# Editing a minibinder against RlmB

The target is the 23S rRNA (guanosine(2251)-2'-O)-methyltransferase RlmB from the Cyanobacteriota/Melainabacteria group.

Target sequence: MFRYRDLSELLELLKAKSEPPFFLLLDGIEDPHNLGAILRTAEAAGVHGVVIRKARQVPVTETVIKVSTGAANFVPIARVPNIAEAIRSLKKEMIKIVGVEIDGKRLYNEADYREAVALVIGSEGKGLSRLVKEQCDEVVRLPMKGKISSLNASVAAGIVLYEVLRQRGQGSP

Starting binder sequence: DDADDDDDELERSFKEIAEIFRERIREMKKNGDNPERIEFLQDMLDEILEYWRAQRDEDEDEDEDE

In silico complex, binder last:
């Protein structure tokens, strides 16, 4: 049965794992289908915890659980009033904060994800809020050339989440 | 030769990401995982491959690889 966790509970769960922390923060995902797809993708990638914003963010409803094909029950999810505050808490735990935004200074594969990391993904229309973007240690982008006029948040999440896996050795030669 | 961060690294990242997806899907099939979850990952991989082809589709890539 699905239950939200406190952020502190997510951090305690990590102490039992031998892997570097791997978090996903969502800043303003309002579409339940997008949230469900992102949760499904995060579960498949082995994300240790997901943090969502309380206001102007779709909560984990029965619809979201169904769209996620039950992944919402397997990934610990915290709901916080303020993503920027959650970022500050994660930084105190020495977790690097990497935002994903169209105007990021580096390509997604140029950041180092091998140590503790939290990825931050914003809404498709507005991206990351200004305060959240300012709190990131760095901001990366996905290439946006060719026929693509926009990129779905769940697809963007999939690419960056699996780049973390690639660097951490799942795709290592 | 040794110290480049060029287009080859981005292409390598993408190809390896796609292969990680394929291996996960293969593993899920062998383990008898939920068919809807397998289909989701296949659909996600297809969308990622389509995204990448669009990045490479700058007039010359459509003819070359297929």
């Amino acid at each position: 049965m699905f239950r939200y966790r406190d952020l502190s509970e997510l951090l305690e769960l990590l102490k039992a794992k031998s892997e570097p922390p791997f978090f996903l923060l969502l800043d303003g995902i309002e579409d339940p289908h997008n949230l469900g797809a992102i949760l499904r993708t995060a579960e498949a990638a082995g994300v240790h915890g997901v943090v969502i914003r309380k206001a102007r963010q779709v909560p984990v409803t029965e619809t979201v659980i169904k769209v996620s094909t039950g992944a919402a029950n397997f990934v610990p999810i915290a709901r916080v009033p303020n993503i920027a505050e959650a970022i500050r808490s994660l930084k105190k735990e020495m977790i690097k904060i990497v935002g994903v935004e169209i105007d990021g200074k580096r390509l997604y594969n140029e950041a180092d994800y091998r140590e503790a990391v939290a990825l931050v993904i914003g809404s498709e229309g507005k991206g990351l809020s200004r305060l959240v973007k300012e709190q990131c240690d760095e901001v990366v982008r996905l290439p946006m050339k060719g026929k693509i006029s926009s990129l779905n948040a769940s697809v963007a999440a999939g690419i960056v989440l699996y780049e973390v896996l690639r660097q951490r050795g799942q795709g290592s030669p | 030769d040794d110290a480049d961060d060029d287009d080859d690294e981005l292409e390598r990242s993408f190809k390896e990401i796609a292969e990680i997806f394929r291996e996960r899907i293969r593993e899920m099939k062998k383990n008898g995982d939920n068919p809807e979850r397998i289909e989701f990952l296949q659909d996600m991989l297809d969308e990622i491959l389509e995204y990448w082809r669009a990045q490479r589709d700058e007039d010359e890539d459509e003819d070359e690889d297929e």

All structures and binding outcomes here are computed predictions, with no measured affinities behind them.

## Variant 1

What does S13K + L41K, placing a lysine on each binder helix, do?

Prediction: It scores far below the starting design, which remains the template, the best design so far. No reliable binding arrangement emerges. Originally, S13 hydrogen-bonds to target Y108 and E163, and L41 rests on target A44. Long, charged side chains may fit these sites poorly, though either edit could be responsible.

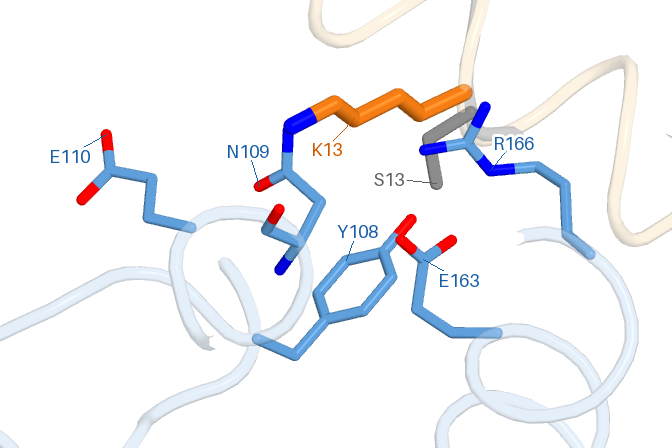
S13K overlaid on the earlier pose, with the old side chain gray, the new one orange, and target residues including Y108, E163 and R166 blue. Here and below, any dashes link polar atoms that lie close in one sampled model; the discussion ignores those that don't recur across predictions.

## Variant 2

How does M44D, on helix 2, fare?

Prediction: It comes out ahead and becomes the template. Methionine lies against target S154 and V155, whereas aspartate forms a salt bridge with target R40 and a hydrogen bond with target T41. A short, acidic side chain appears to suit these polar partners.

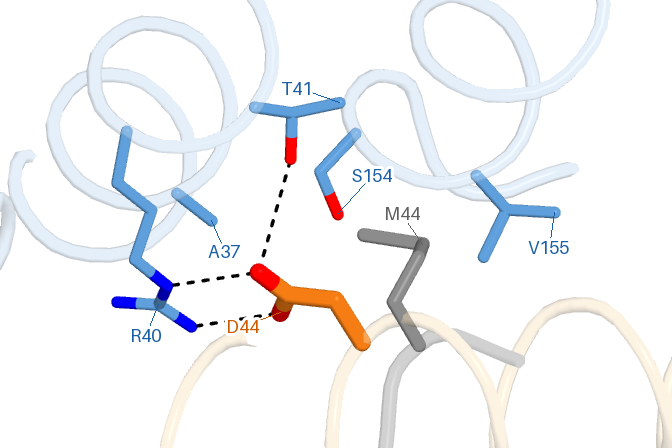
M44D with target A37, R40, T41, S154 and V155.

## Variant 3

What follows from R37A + I48V + Q55M, all on helix 2?

Prediction: The combination is expected to hurt badly and is dropped. A37 loses arginine's hydrogen bonds to target T69. The smaller V48 keeps target I159 but no longer reaches V155 or G158, while M55 trades target I148 for P143. Lost hydrogen bonds and thinner packing may both contribute.

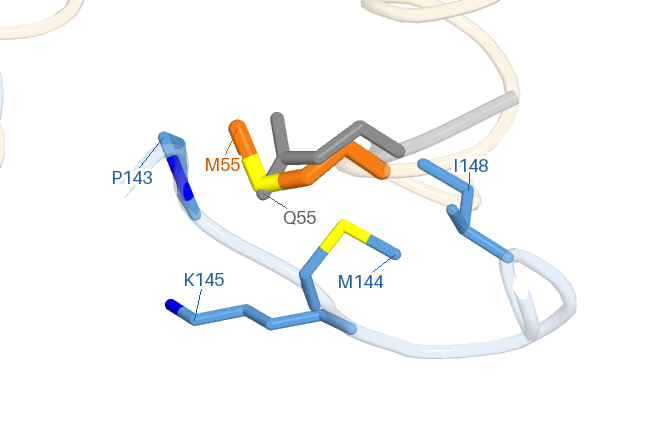
Q55M beside target P143, M144, K145 and I148.

## Variant 4

Where does I20L + L41F + E64D rank?

Prediction: It ranks better, and all three edits enter the template. On helix 1, L20 keeps isoleucine's partners, target Y162, L165 and R166. F41 likewise keeps target R40 and A44, and position 64 in the tail makes no lasting contact. Binder I17 gains target I159, though some contacts elsewhere disappear. Hydrophobic fit may improve, but no single edit can be credited.

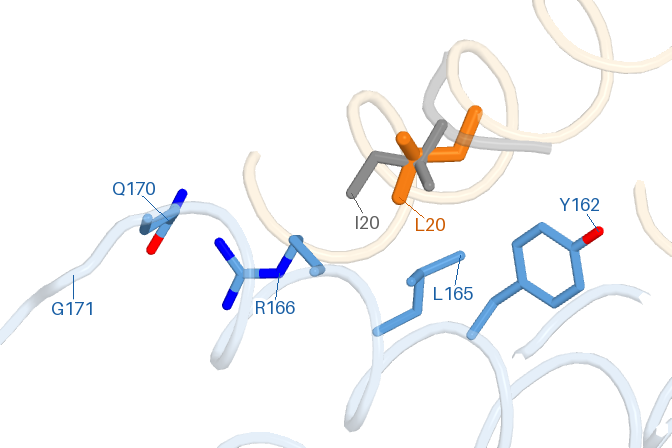
I20L among target residues including Y162, L165 and R166.

## Variant 5

Does A54E, late in helix 2, make a difference?

Prediction: It is tolerated, ranking about level, and the template stays. Alanine only grazes target I148, and glutamate finds no steady partner, suggesting that this position contributes little.

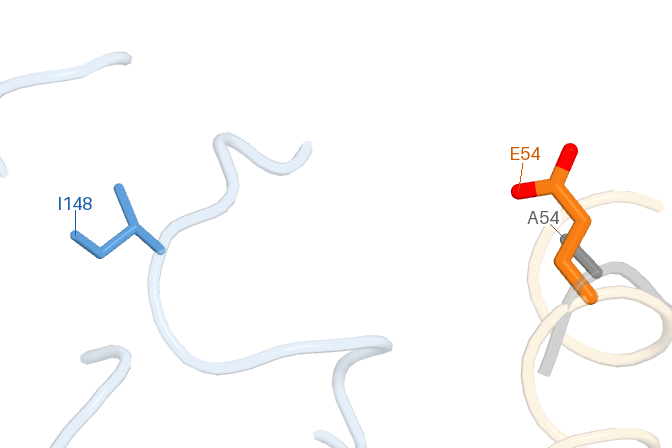
A54E near target I148.

## Variant 6

How does E16H + D44Y + E58K compare with the template?

Prediction: It scores far below and is not kept. H16 still touches target R166 but loses the salt bridge. Y44 gives up the bridge to target R40, hydrogen-bonding instead to target T41 and the backbone of S154 and G158. K58, in the tail, has no steady partner. The new hydrogen bonds apparently cannot replace the lost charge pairs.

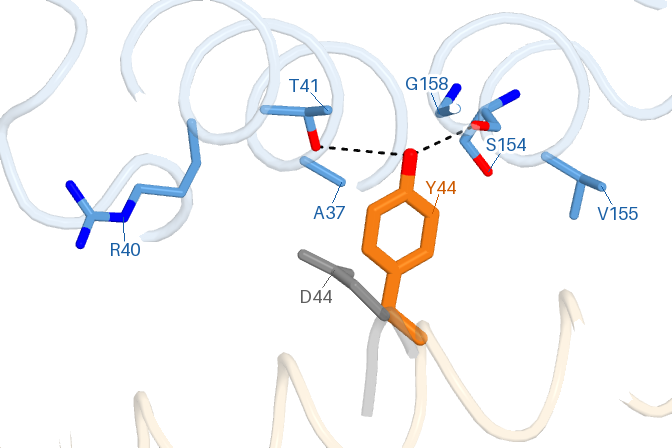
D44Y with target residues including R40, T41, S154 and G158.

## Variant 7

What happens with L10R + L20G + R24I on helix 1?

Prediction: The set is predicted to be severely damaging, so the template stands. The binder can no longer be placed with confidence. In the template, L10 covers target Y108 and P143, L20 sits against target Y162, L165 and R166, and R24 pairs with target E43. The edits plausibly disrupt both packing and charge pairing, and glycine may also weaken the helix.

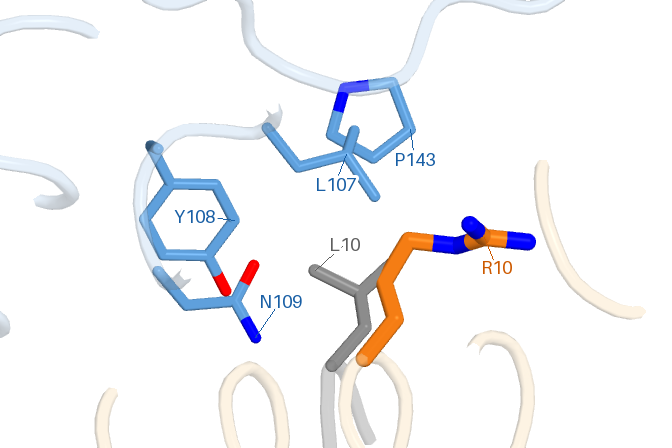
L10R beside target L107, Y108, N109 and P143.

## Variant 8

What is the effect of R37H alone?

Prediction: It ranks about the same and is not adopted. Histidine stays against target T69 but loses the hydrogen bond to it and the salt bridge with target E43. Those polar links seem dispensable, which cautions against blaming R37A alone for variant 3.

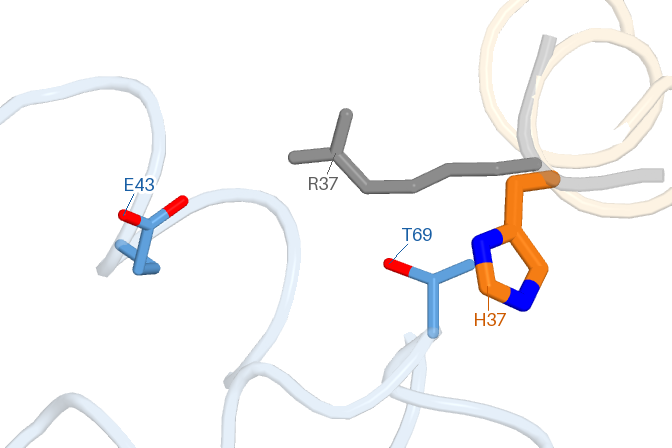
R37H with target E43 and T69.

## Variant 9

Does F40Y, on helix 2, change the ranking?

Prediction: It scores level with the template, which is retained. Tyrosine preserves the ring's contacts with target R40 and T69 and adds V67. An extra contact need not bring a predicted advantage.

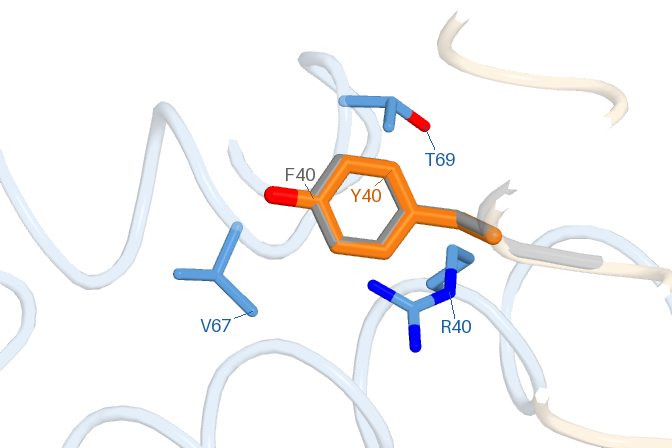
F40Y next to target R40, V67 and T69.

## Variant 10

How does R37N + D44E turn out?

Prediction: It comes out behind and is set aside. N37 hydrogen-bonds to target R40 and T69 but lacks the bridge to target E43. E44 keeps its negative charge yet loses the bridge to target R40, merely brushing other residues. Since position 37 accepts histidine, the longer acid at 44 is the likelier cause, although it is not tested alone.

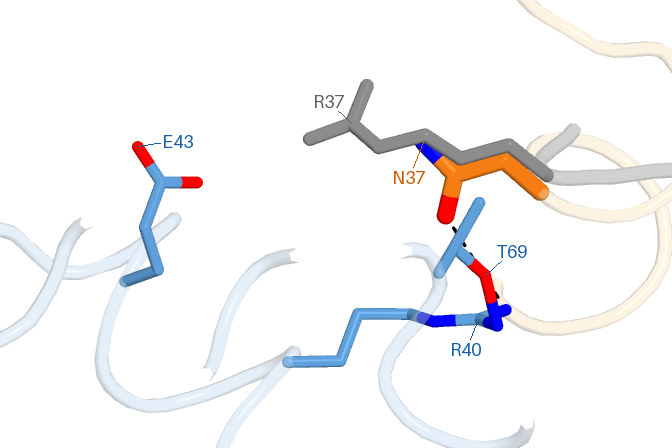
R37N with target R40, E43 and T69.

## Variant 11

What does E16L + F40Y + D44S do?

Prediction: It ranks far worse and is discarded, with no dependable model of the complex. The edits remove the acids that pair with target R166 and R40. Because F40Y alone is tolerated, suspicion falls on positions 16 and 44, both also changed in variant 6.

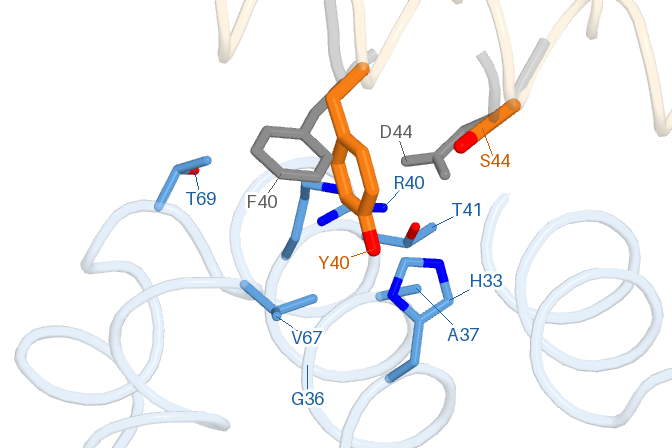
F40Y + D44S overlaid on the earlier pose, near target residues including R40, T41 and T69.

## Variant 12

And E16L + L20E, one helical turn apart?

Prediction: This pair is expected to hurt greatly, leaving the template unchanged. The binder's placement becomes uncertain. Leucine at 16 cannot form the salt bridge to target R166, and glutamate at 20 puts a charge where leucine meets target Y162 and L165. Each site probably receives chemistry better suited to the other.

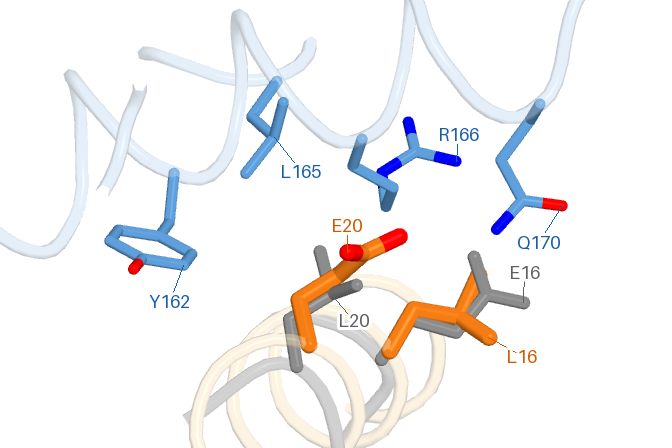
E16L + L20E with target Y162, L165, R166 and Q170.

## Variant 13

How does E9R + L45F, one edit on each helix, score?

Prediction: The pair is predicted to be advantageous and joins the template. Position 9 only skims target N109 before and after, and position 45 has no steady target contact, so direct contacts do not explain the gain. Elsewhere, binder F41, I48 and W52 gain target T41, V155 and Y108, respectively, while other contacts lapse. The helices may settle differently.

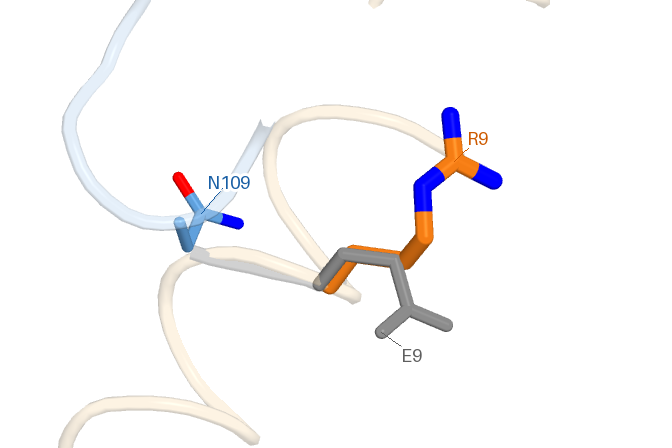
E9R near target N109.

## Variant 14

What comes of shortening a side chain with E16D?

Prediction: The edit is tolerated without clear gain and is not carried forward. Aspartate preserves the salt bridge with target R166 and adds a hydrogen bond to target Q170. Here, charge seems to matter more than length.

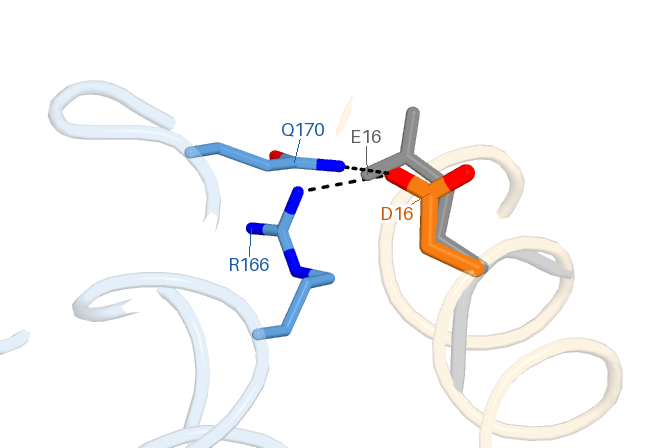
E16D beside target R166 and Q170.

## Variant 15

Where does I48V + W52F, on helix 2, land?

Prediction: It comes out about even, so the template holds. V48 again loses target V155 and G158. F52 leaves target Y108 and P143 for I159, while binder F14, E47 and Y51 pick up target Y108, V155 and P143, respectively. Neighboring side chains may be compensating for the smaller residues.

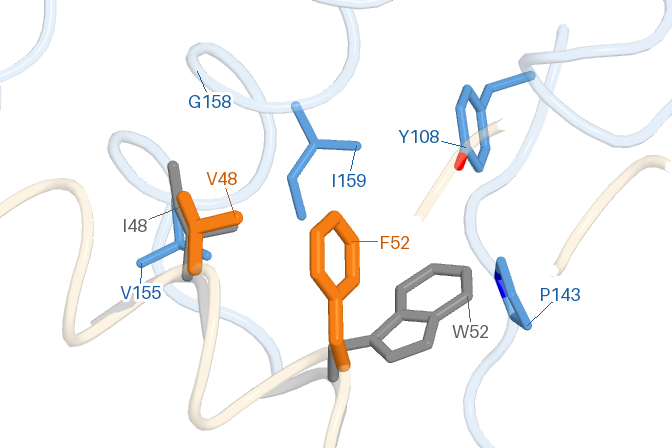
I48V + W52F with target Y108, P143, V155, G158 and I159.

## Variant 16

What is the result of F40A + W52F?

Prediction: It ranks alongside the template and does not replace it. A40 keeps target R40 but loses T69. F52 again moves to target I159, with binder F14 covering target Y108. At least in this combination, the ring at binder position 40 appears unnecessary.

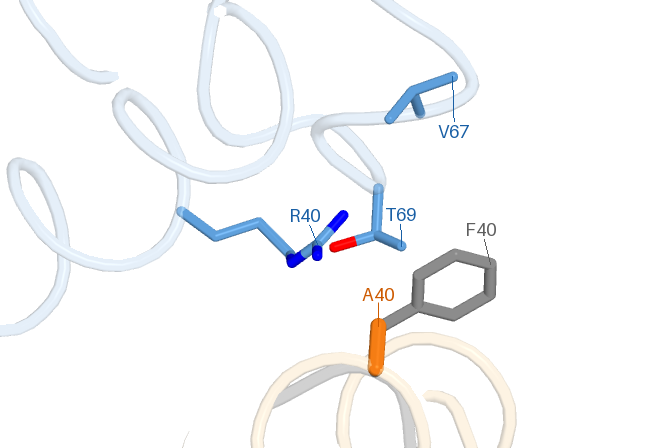
F40A near target R40, V67 and T69.

## The resulting design

Variant 13 is the overall best, carrying E9R + I20L + L41F + M44D + L45F + E64D. It ranks far better than the starting design, and its interface is predicted with confidence.

Final sequence: DDADDDDDRLERSFKEIAELFRERIREMKKNGDNPERIEFFQDDFDEILEYWRAQRDEDEDEDDDE

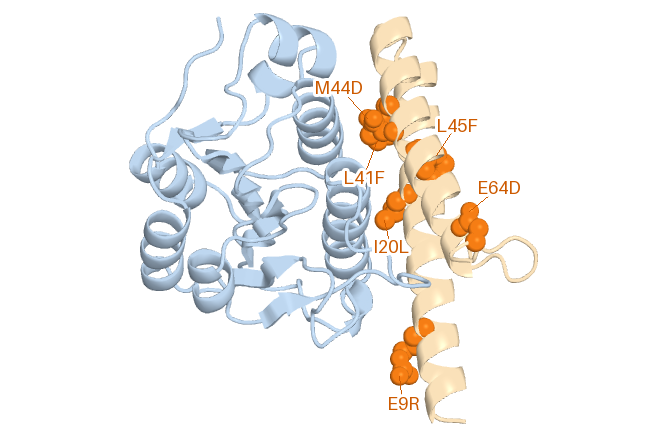
The final complex, with the target pale blue, the binder pale orange and side chains that differ from the start as orange spheres.

## What this target wants from a binder

The predictions favor two helices with a hydrophobic face. On helix 1, L10, I17, L20 and F21 cover target Y108, P143, Y162 and L165, while the small S13 hydrogen-bonds to target Y108 and E163. On helix 2, F41 meets target T41 and A44, and I48, Y51 and W52 cover the surface around target V155, I159 and P143. Several of these roles rest on modelled contacts alone.

They also favor acids facing the target's arginines: aspartate at binder position 44 for target R40, the only improvement isolated to one edit, and either aspartate or glutamate at 16 for target R166. Binder R24 pairs with target E43, while binder positions 37, 40 and 54 allow some variation.

The predictions argue against removing the acids at binder positions 16 and 44, lengthening D44, placing charges at 10, 13, 20 or 41, or putting glycine at 20. These warnings all come from combined edits, so the cost of each remains uncertain.